# Mutations in a nanobody modelled against a DUF2187 protein

The target was the DUF2187 domain-containing protein of Ligilactobacillus apodemi.

Target sequence: MDKMEKRKVRRTEEKFEVSAEGKPYVKGTHVEFTYKRHKFTGIIEKQLRNSAIIVFDPEFADSYIALELKQRIVISYAKMKIIVA

Starting nanobody, numbered sequentially along the chain: QVQLVESGGGLVQAGDSLTLSCAASGRTDSIYMMGWFRQHPGKEREFVASIDWYNGRTYYADSVKGRFTISRDDVKNMVYLQMNSLKPEDTAVYYCAASNSGAPRLRVSYVDYWGQGTQVTVSS

Predicted complex (target, then binder):
Amino acid sequence: MDKMEKRKVRRTEEKFEVSAEGKPYVKGTHVEFTYKRHKFTGIIEKQLRNSAIIVFDPEFADSYIALELKQRIVISYAKMKIIVA
Amino acid sequence: QVQLVESGGGLVQAGDSLTLSCAASGRTDSIYMMGWFRQHPGKEREFVASIDWYNGRTYYADSVKGRFTISRDDVKNMVYLQMNSLKPEDTAVYYCAASNSGAPRLRVSYVDYWGQGTQVTVSS
């Protein structure tokens, strides 16, 4: 009843969640992205493997799309850029 | 890509009304916001009003709220600015603006397409 492979999976699950492409897009990073041909900006809330959860910046908060999505959207790292302050 | 043509400007007296029109043509399916800016002599363009193309919500600068009304005809791709109770300080070149960005209160930096502008002059 040794579950060594299950223990390995549990121990390393967090390390396998973010791809190399995603590493620069840490929580708090300010990004520009495109959704349905429209440009937006927002802050990374959580990294996933190949995408991140973004909170829309305040200037978009009343936009139709941001309201429909309840201020949060999942965007692939390939479809975003870091905003240089 | 997208072309904007304004009309309806002119010379009016203080207290008069005037309606500006803007026709959008070309690849208009990417437009999120349309609106109006104005430019006083020697000043930067300032936001006047905007309308969300998806749900028709409207936004106004404080200086025009209650006097100006933005509206649309999405079949004709037209945007209108009804200007009531005009004041001499409303004298400016008025520009139609369109944006692919979802920012409800447009900033100049979010505008992707500009019209050529139409002069509105309000004499006292």

All structures and outcomes reported here were computed, and none was measured in an experiment.

1. Mutating the nanobody's CDR1 tyrosine 32 to phenylalanine was predicted to be harmful. The tyrosine had rested against target His38, Phe40, Ser63 and Ile65 and hydrogen-bonded to the backbone of Tyr64 and Ile65. The variant could not be placed reliably, suggesting that the hydroxyl helped anchor the ring.

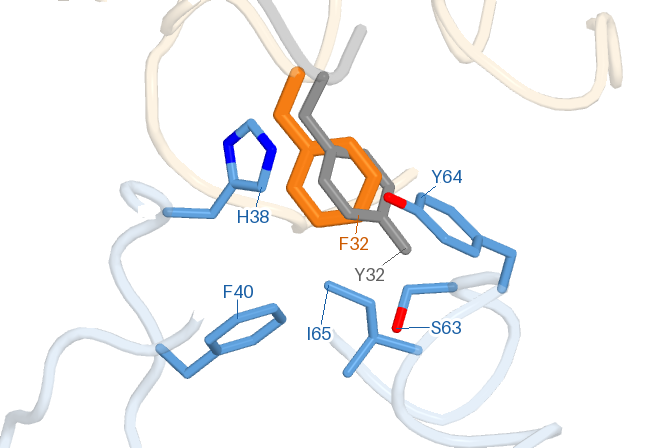
Tyrosine 32 to phenylalanine near target His38, Phe40 and Ser63 to Ile65, with the old side chain gray, the new one orange and target residues blue. Here and below, any dashes link polar atoms that lie close in one sampled model; a bond that most other predictions lack is treated as absent in the text.

2. Changing serine 30 to tyrosine, in CDR1, was predicted to be harmless but no improvement. The backbone hydrogen bond to target His38, which needs no particular side chain, survived, and the ring added contact with Arg37. The starting design remained the current lead.

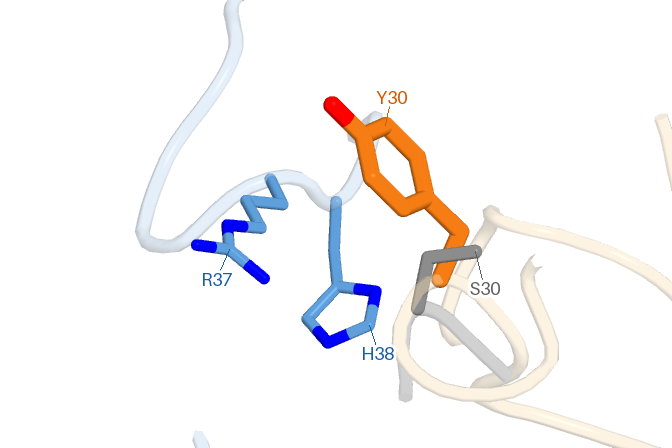
Serine 30 to tyrosine, with target Arg37 and His38.

3. With tyrosine 32 mutated to glutamate, the nanobody was predicted to bind worse, and its position was again uncertain. Glutamate can accept hydrogen bonds but has no ring to lay against target His38, Phe40 and Ile65. Together with the phenylalanine variant, this suggested that the site needed both ring and hydroxyl.

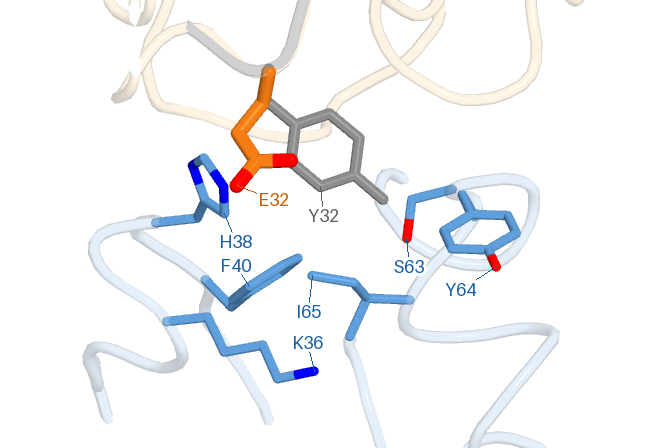
Tyrosine 32 to glutamate, laid onto the earlier design's pose, near target Lys36, His38, Phe40 and Ser63 to Ile65.

4. In CDR2, mutating tyrosine 54 to phenylalanine made the nanobody less likely to bind, by the model. The tyrosine had touched target His38 and Tyr64 and hydrogen-bonded to His38. No dependable arrangement emerged for the variant, so the hydroxyl's importance could only be inferred.

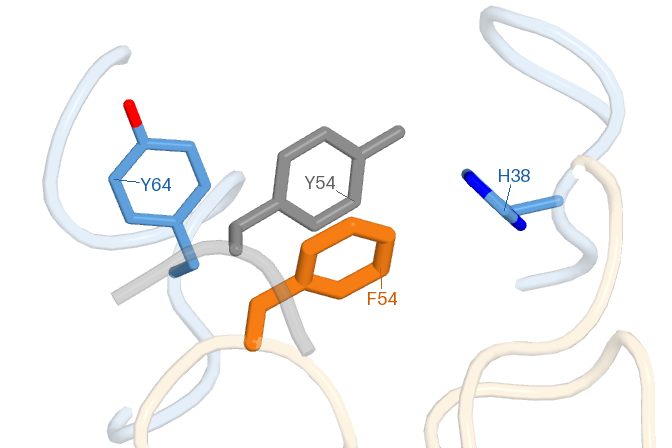
Tyrosine 54 to phenylalanine, with target His38 and Tyr64.

5. The CDR3 mutation of aspartate 112 to leucine was predicted to boost binding, and the variant became the current lead. A salt bridge to target Lys39 disappeared, and leucine found no lasting partner. Elsewhere, binder Tyr32 gained contact with target Arg37 and left Ser63, while binder Asp52 hydrogen-bonded to His38. The links from binder Asp29 to Arg37 and from binder Ser30 to His38 were lost. These exchanges did not clearly explain the gain.

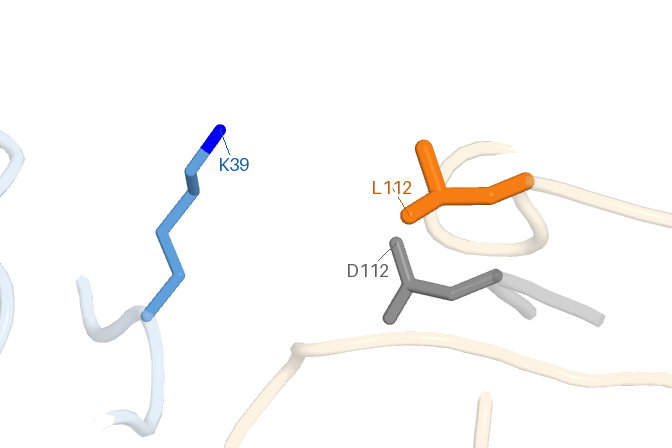
Aspartate 112 to leucine, with target Lys39.

6. Mutating glycine 102 to phenylalanine, in CDR3, was predicted to diminish binding greatly. The glycine had formed a hydrogen bond between its backbone and that of target Lys39, and the variant had no trustworthy placement. Where main chains approach this closely, there was probably no room for a ring.

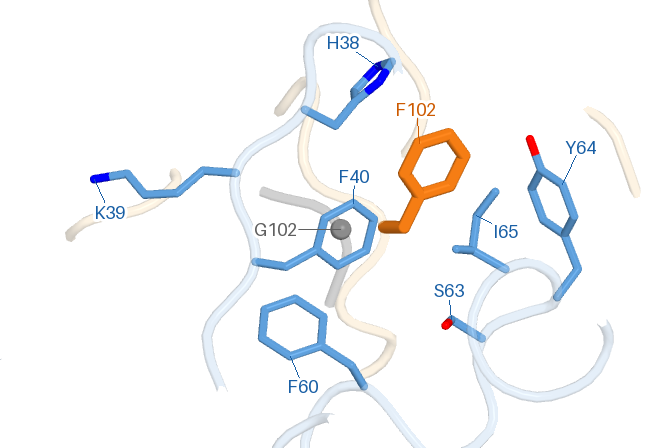
Glycine 102 to phenylalanine, with target His38 to Phe40, Phe60 and Ser63 to Ile65.

7. Next door, serine 101 to lysine was predicted to be very harmful. In the current lead, the serine only grazed target His38, Lys39 and Phe60, so little direct contact was at stake, yet the variant could not be positioned with confidence. A positive charge beside Lys39 and the nonpolar Phe60 may have been unwelcome.

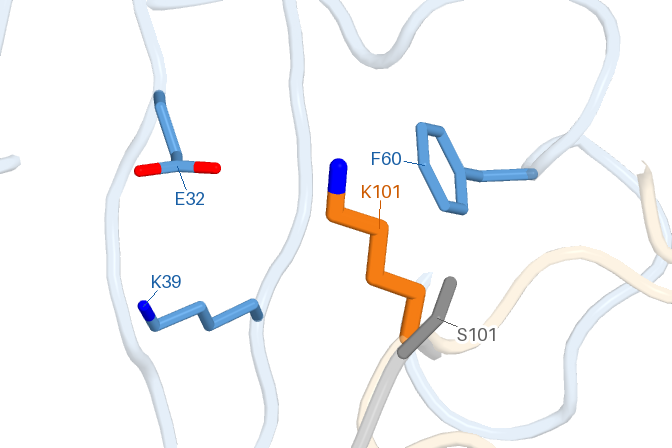
Serine 101 to lysine, with target Glu32, Lys39 and Phe60.

8. Changing CDR3 arginine 105 to phenylalanine gave a variant predicted to bind worse. Neither side chain held a persistent contact with the target, and the only addition was a backbone hydrogen bond between binder Asp29 and target Arg37. The contacts left this result unexplained.

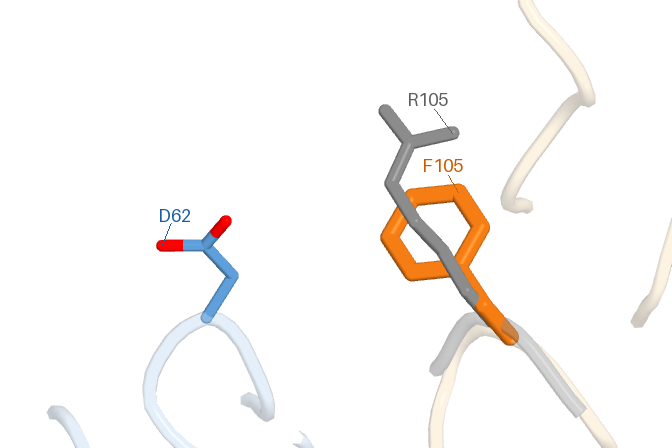
Arginine 105 to phenylalanine, with target Asp62.

9. Serine 101 to tryptophan was predicted to boost binding greatly, and this variant became the current lead, retaining Leu112. Where serine had hardly reached the surface, the indole lay against target Glu32, Lys39, Phe40, Thr41 and Phe60. A broad, uncharged ring probably suited these aromatic groups and the hydrocarbon portions of the polar residues, as lysine had not. Binder Asp29 and Ser30 recovered their links to target Arg37 and His38, while the newer contacts of binder Tyr32 and Asp52 lapsed. Binder Arg27 also came near the like-charged Arg37.

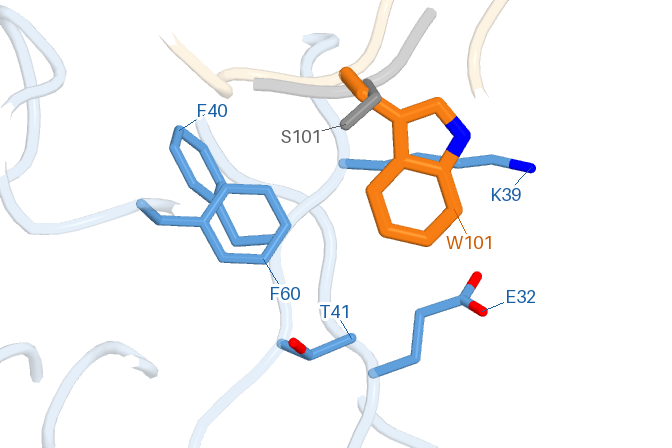
Serine 101 to tryptophan, with target Glu32, Lys39, Phe40, Thr41 and Phe60.

10. When CDR3 alanine 103 was mutated to leucine, the nanobody was far less likely to bind, by the model. Alanine had touched target Phe60; leucine reached Glu59 as well, and binder Arg57 met target Tyr64. However, binder Asp29 and Ser30 lost their bonds to Arg37 and His38. The extra bulk may have shifted the nanobody on its site.

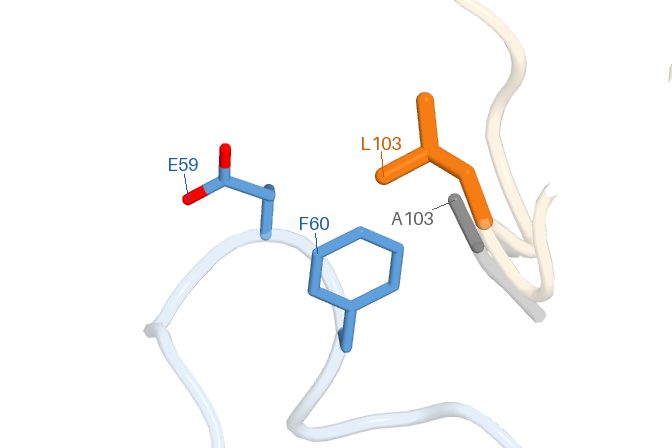
Alanine 103 to leucine, with target Glu59 and Phe60.

11. Mutating methionine 33 to arginine, in CDR1, was predicted to be very harmful. Neither residue engaged the target consistently, but CDR3 contacts changed. Binder Trp101 left target Glu32 and Pro104 left Asp62 and Ser63, while binder Ala103 gained Glu59 and Tyr110 gained Glu32 and Lys39. The methionine may have supported the loop from within the nanobody.

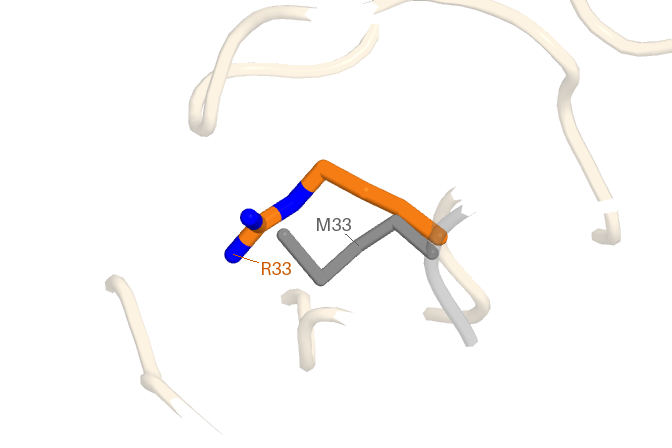
Methionine 33 to arginine, with no target residue close enough to be drawn.

12. Returning leucine 112 to aspartate was predicted to be helpful, and this variant became the current lead, retaining Trp101. The salt bridge to target Lys39 re-formed where leucine had made no stable contact. Binder Tyr32 gained a hydrogen bond to target Ser63 and binder Tyr110 met Phe60, although binder Arg107 lost a salt bridge to Glu59. Since the opposite mutation had helped alongside Ser101, the value of this charge apparently depended on the rest of the loop.

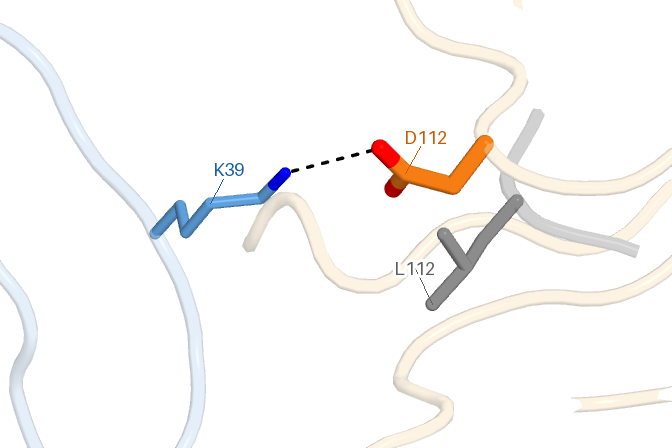
Leucine 112 to aspartate, with target Lys39.

13. Serine 30 to tyrosine, now made in the Trp101 background, left predicted binding essentially unchanged and was not kept. As before, the backbone bond to target His38 persisted and the ring touched Arg37. The position appeared to accept a large side chain without profiting from it.

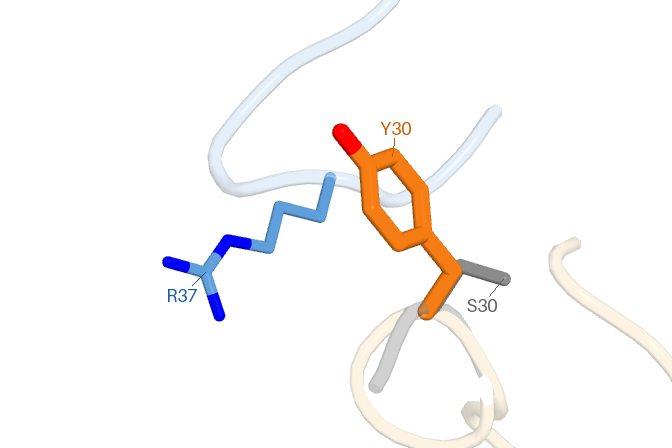
Serine 30 to tyrosine, with target Arg37.

14. Mutating CDR2 asparagine 55 to glycine was predicted to be harmless, though it did not displace the current lead. The asparagine had only brushed target Tyr64, and glycine made no lasting contact. That marginal touch seemed dispensable.

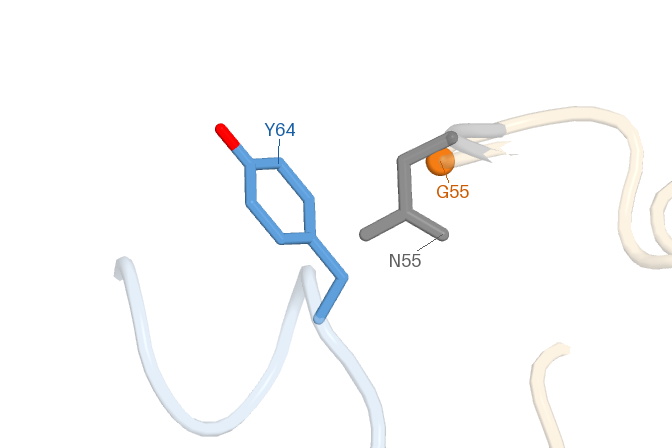
Asparagine 55 to glycine, with target Tyr64.

15. The variant changing CDR3 asparagine 100 to tyrosine was predicted to bind worse. It kept the main-chain hydrogen bond to target Lys39 and added contact with that residue. Elsewhere, binder Tyr32 and Gly102 lost hydrogen bonds to target Ser63, and binder Tyr54 left Ile65. Accommodating the ring may have loosened the hold on that neighbouring stretch.

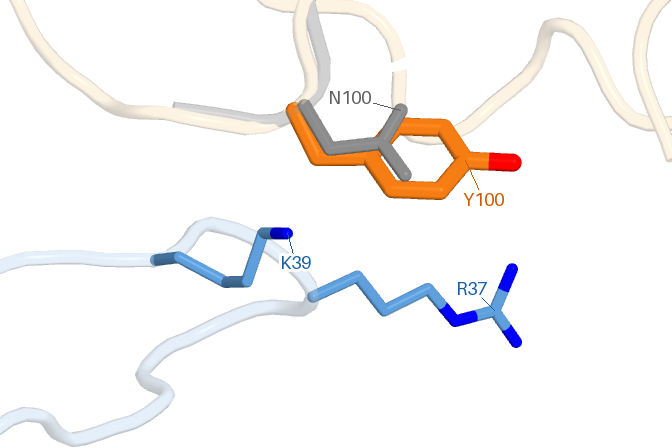
Asparagine 100 to tyrosine, with target Arg37 and Lys39.

16. Glycine 102 to tyrosine was predicted to diminish binding sharply. In the current lead, the glycine backbone bonded to both target Lys39 and Ser63, whereas the variant yielded no reliable complex. As with phenylalanine, crowding was the likely cause, and a hydroxyl offered no remedy.

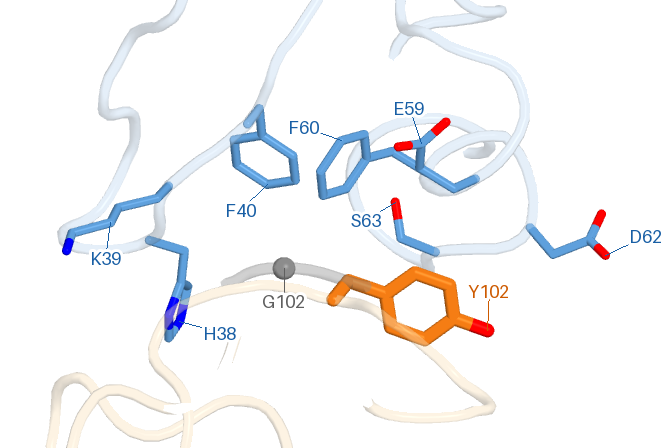
Glycine 102 to tyrosine, with target His38 to Phe40, Glu59, Phe60, Asp62 and Ser63.

17. Mutating CDR3 proline 104 to leucine left the nanobody less likely to bind, by the model. Proline had sat against target Asp62 and Ser63, while leucine retained only Asp62, and binder Tyr32 lost its hydrogen bond to Ser63. Proline's compact, rigid ring may have held the loop in a shape suited to this surface.

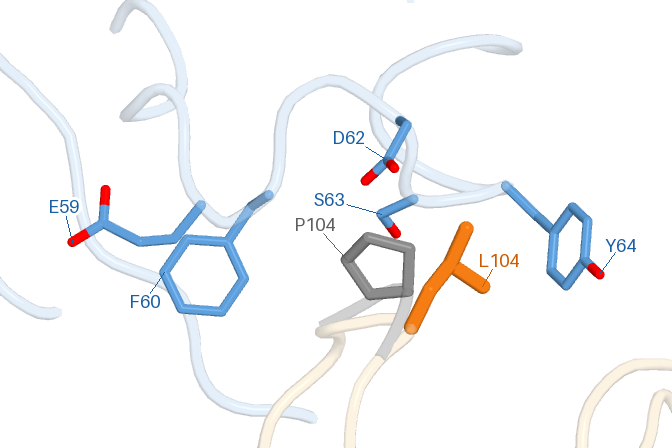
Proline 104 to leucine, with target Glu59, Phe60 and Asp62 to Tyr64.

18. In CDR1, aspartate 29 to asparagine was predicted to be neutral, and the current lead stood. The amide still touched target Arg37 but could not form the salt bridge, and the bond from binder Tyr32 to target Ser63 also disappeared. Neither interaction therefore seemed essential here.

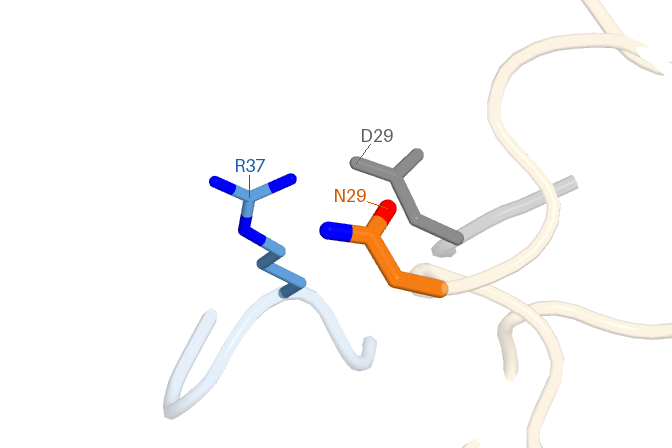
Aspartate 29 to asparagine, with target Arg37.

The best design overall was variant 12. Because the change at position 112 had been reversed, it differed from the start only by serine 101 to tryptophan. It was predicted to bind far better than the starting nanobody, and its interface was modelled with confidence.

Final sequence: QVQLVESGGGLVQAGDSLTLSCAASGRTDSIYMMGWFRQHPGKEREFVASIDWYNGRTYYADSVKGRFTISRDDVKNMVYLQMNSLKPEDTAVYYCAASNWGAPRLRVSYVDYWGQGTQVTVSS

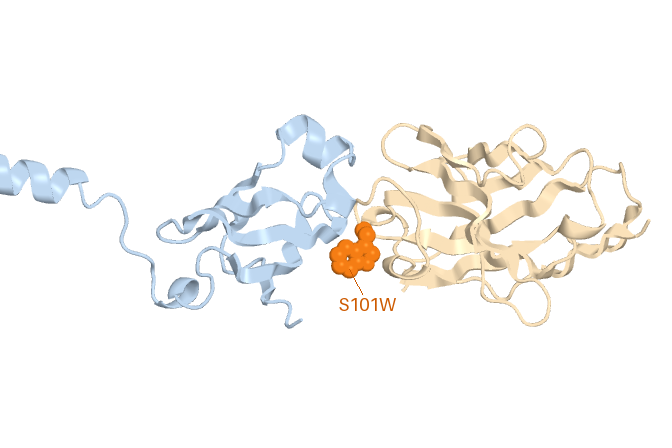
The whole final complex, with the target pale blue, the nanobody pale orange and the side chain that differs from the start shown as orange spheres.

The predictions favored an interface carried largely by CDR3. At binder position 101, they preferred a broad, uncharged tryptophan covering the target's strand residues Glu32 and Lys39 to Thr41 together with the helical Phe60. Around it they favored compact residues: Asn100 and Gly102 for backbone bonds to target Lys39, Ala103 against Phe60, and Pro104 against Asp62 and Ser63. With the tryptophan present, aspartate was preferred at 112, paired with Lys39. Binder Tyr110 contacted target Glu59 and Phe60 but was never varied.

Outside CDR3, the model favored tyrosine at 32, beside target His38 and Ser63, and at 54, beside Tyr64 and Ile65, although both were tested only in the starting design. Positions 29, 30 and 55 tolerated the mutations tried. The changes to avoid, according to the predictions, were rings at 100 or 102, lysine at 101, leucine at 103 or 104, glutamate at 32, and removal of the hydroxyl at 32 or 54. Arginine at 33 and phenylalanine at 105 were also disfavored, even though neither made steady contact with the target.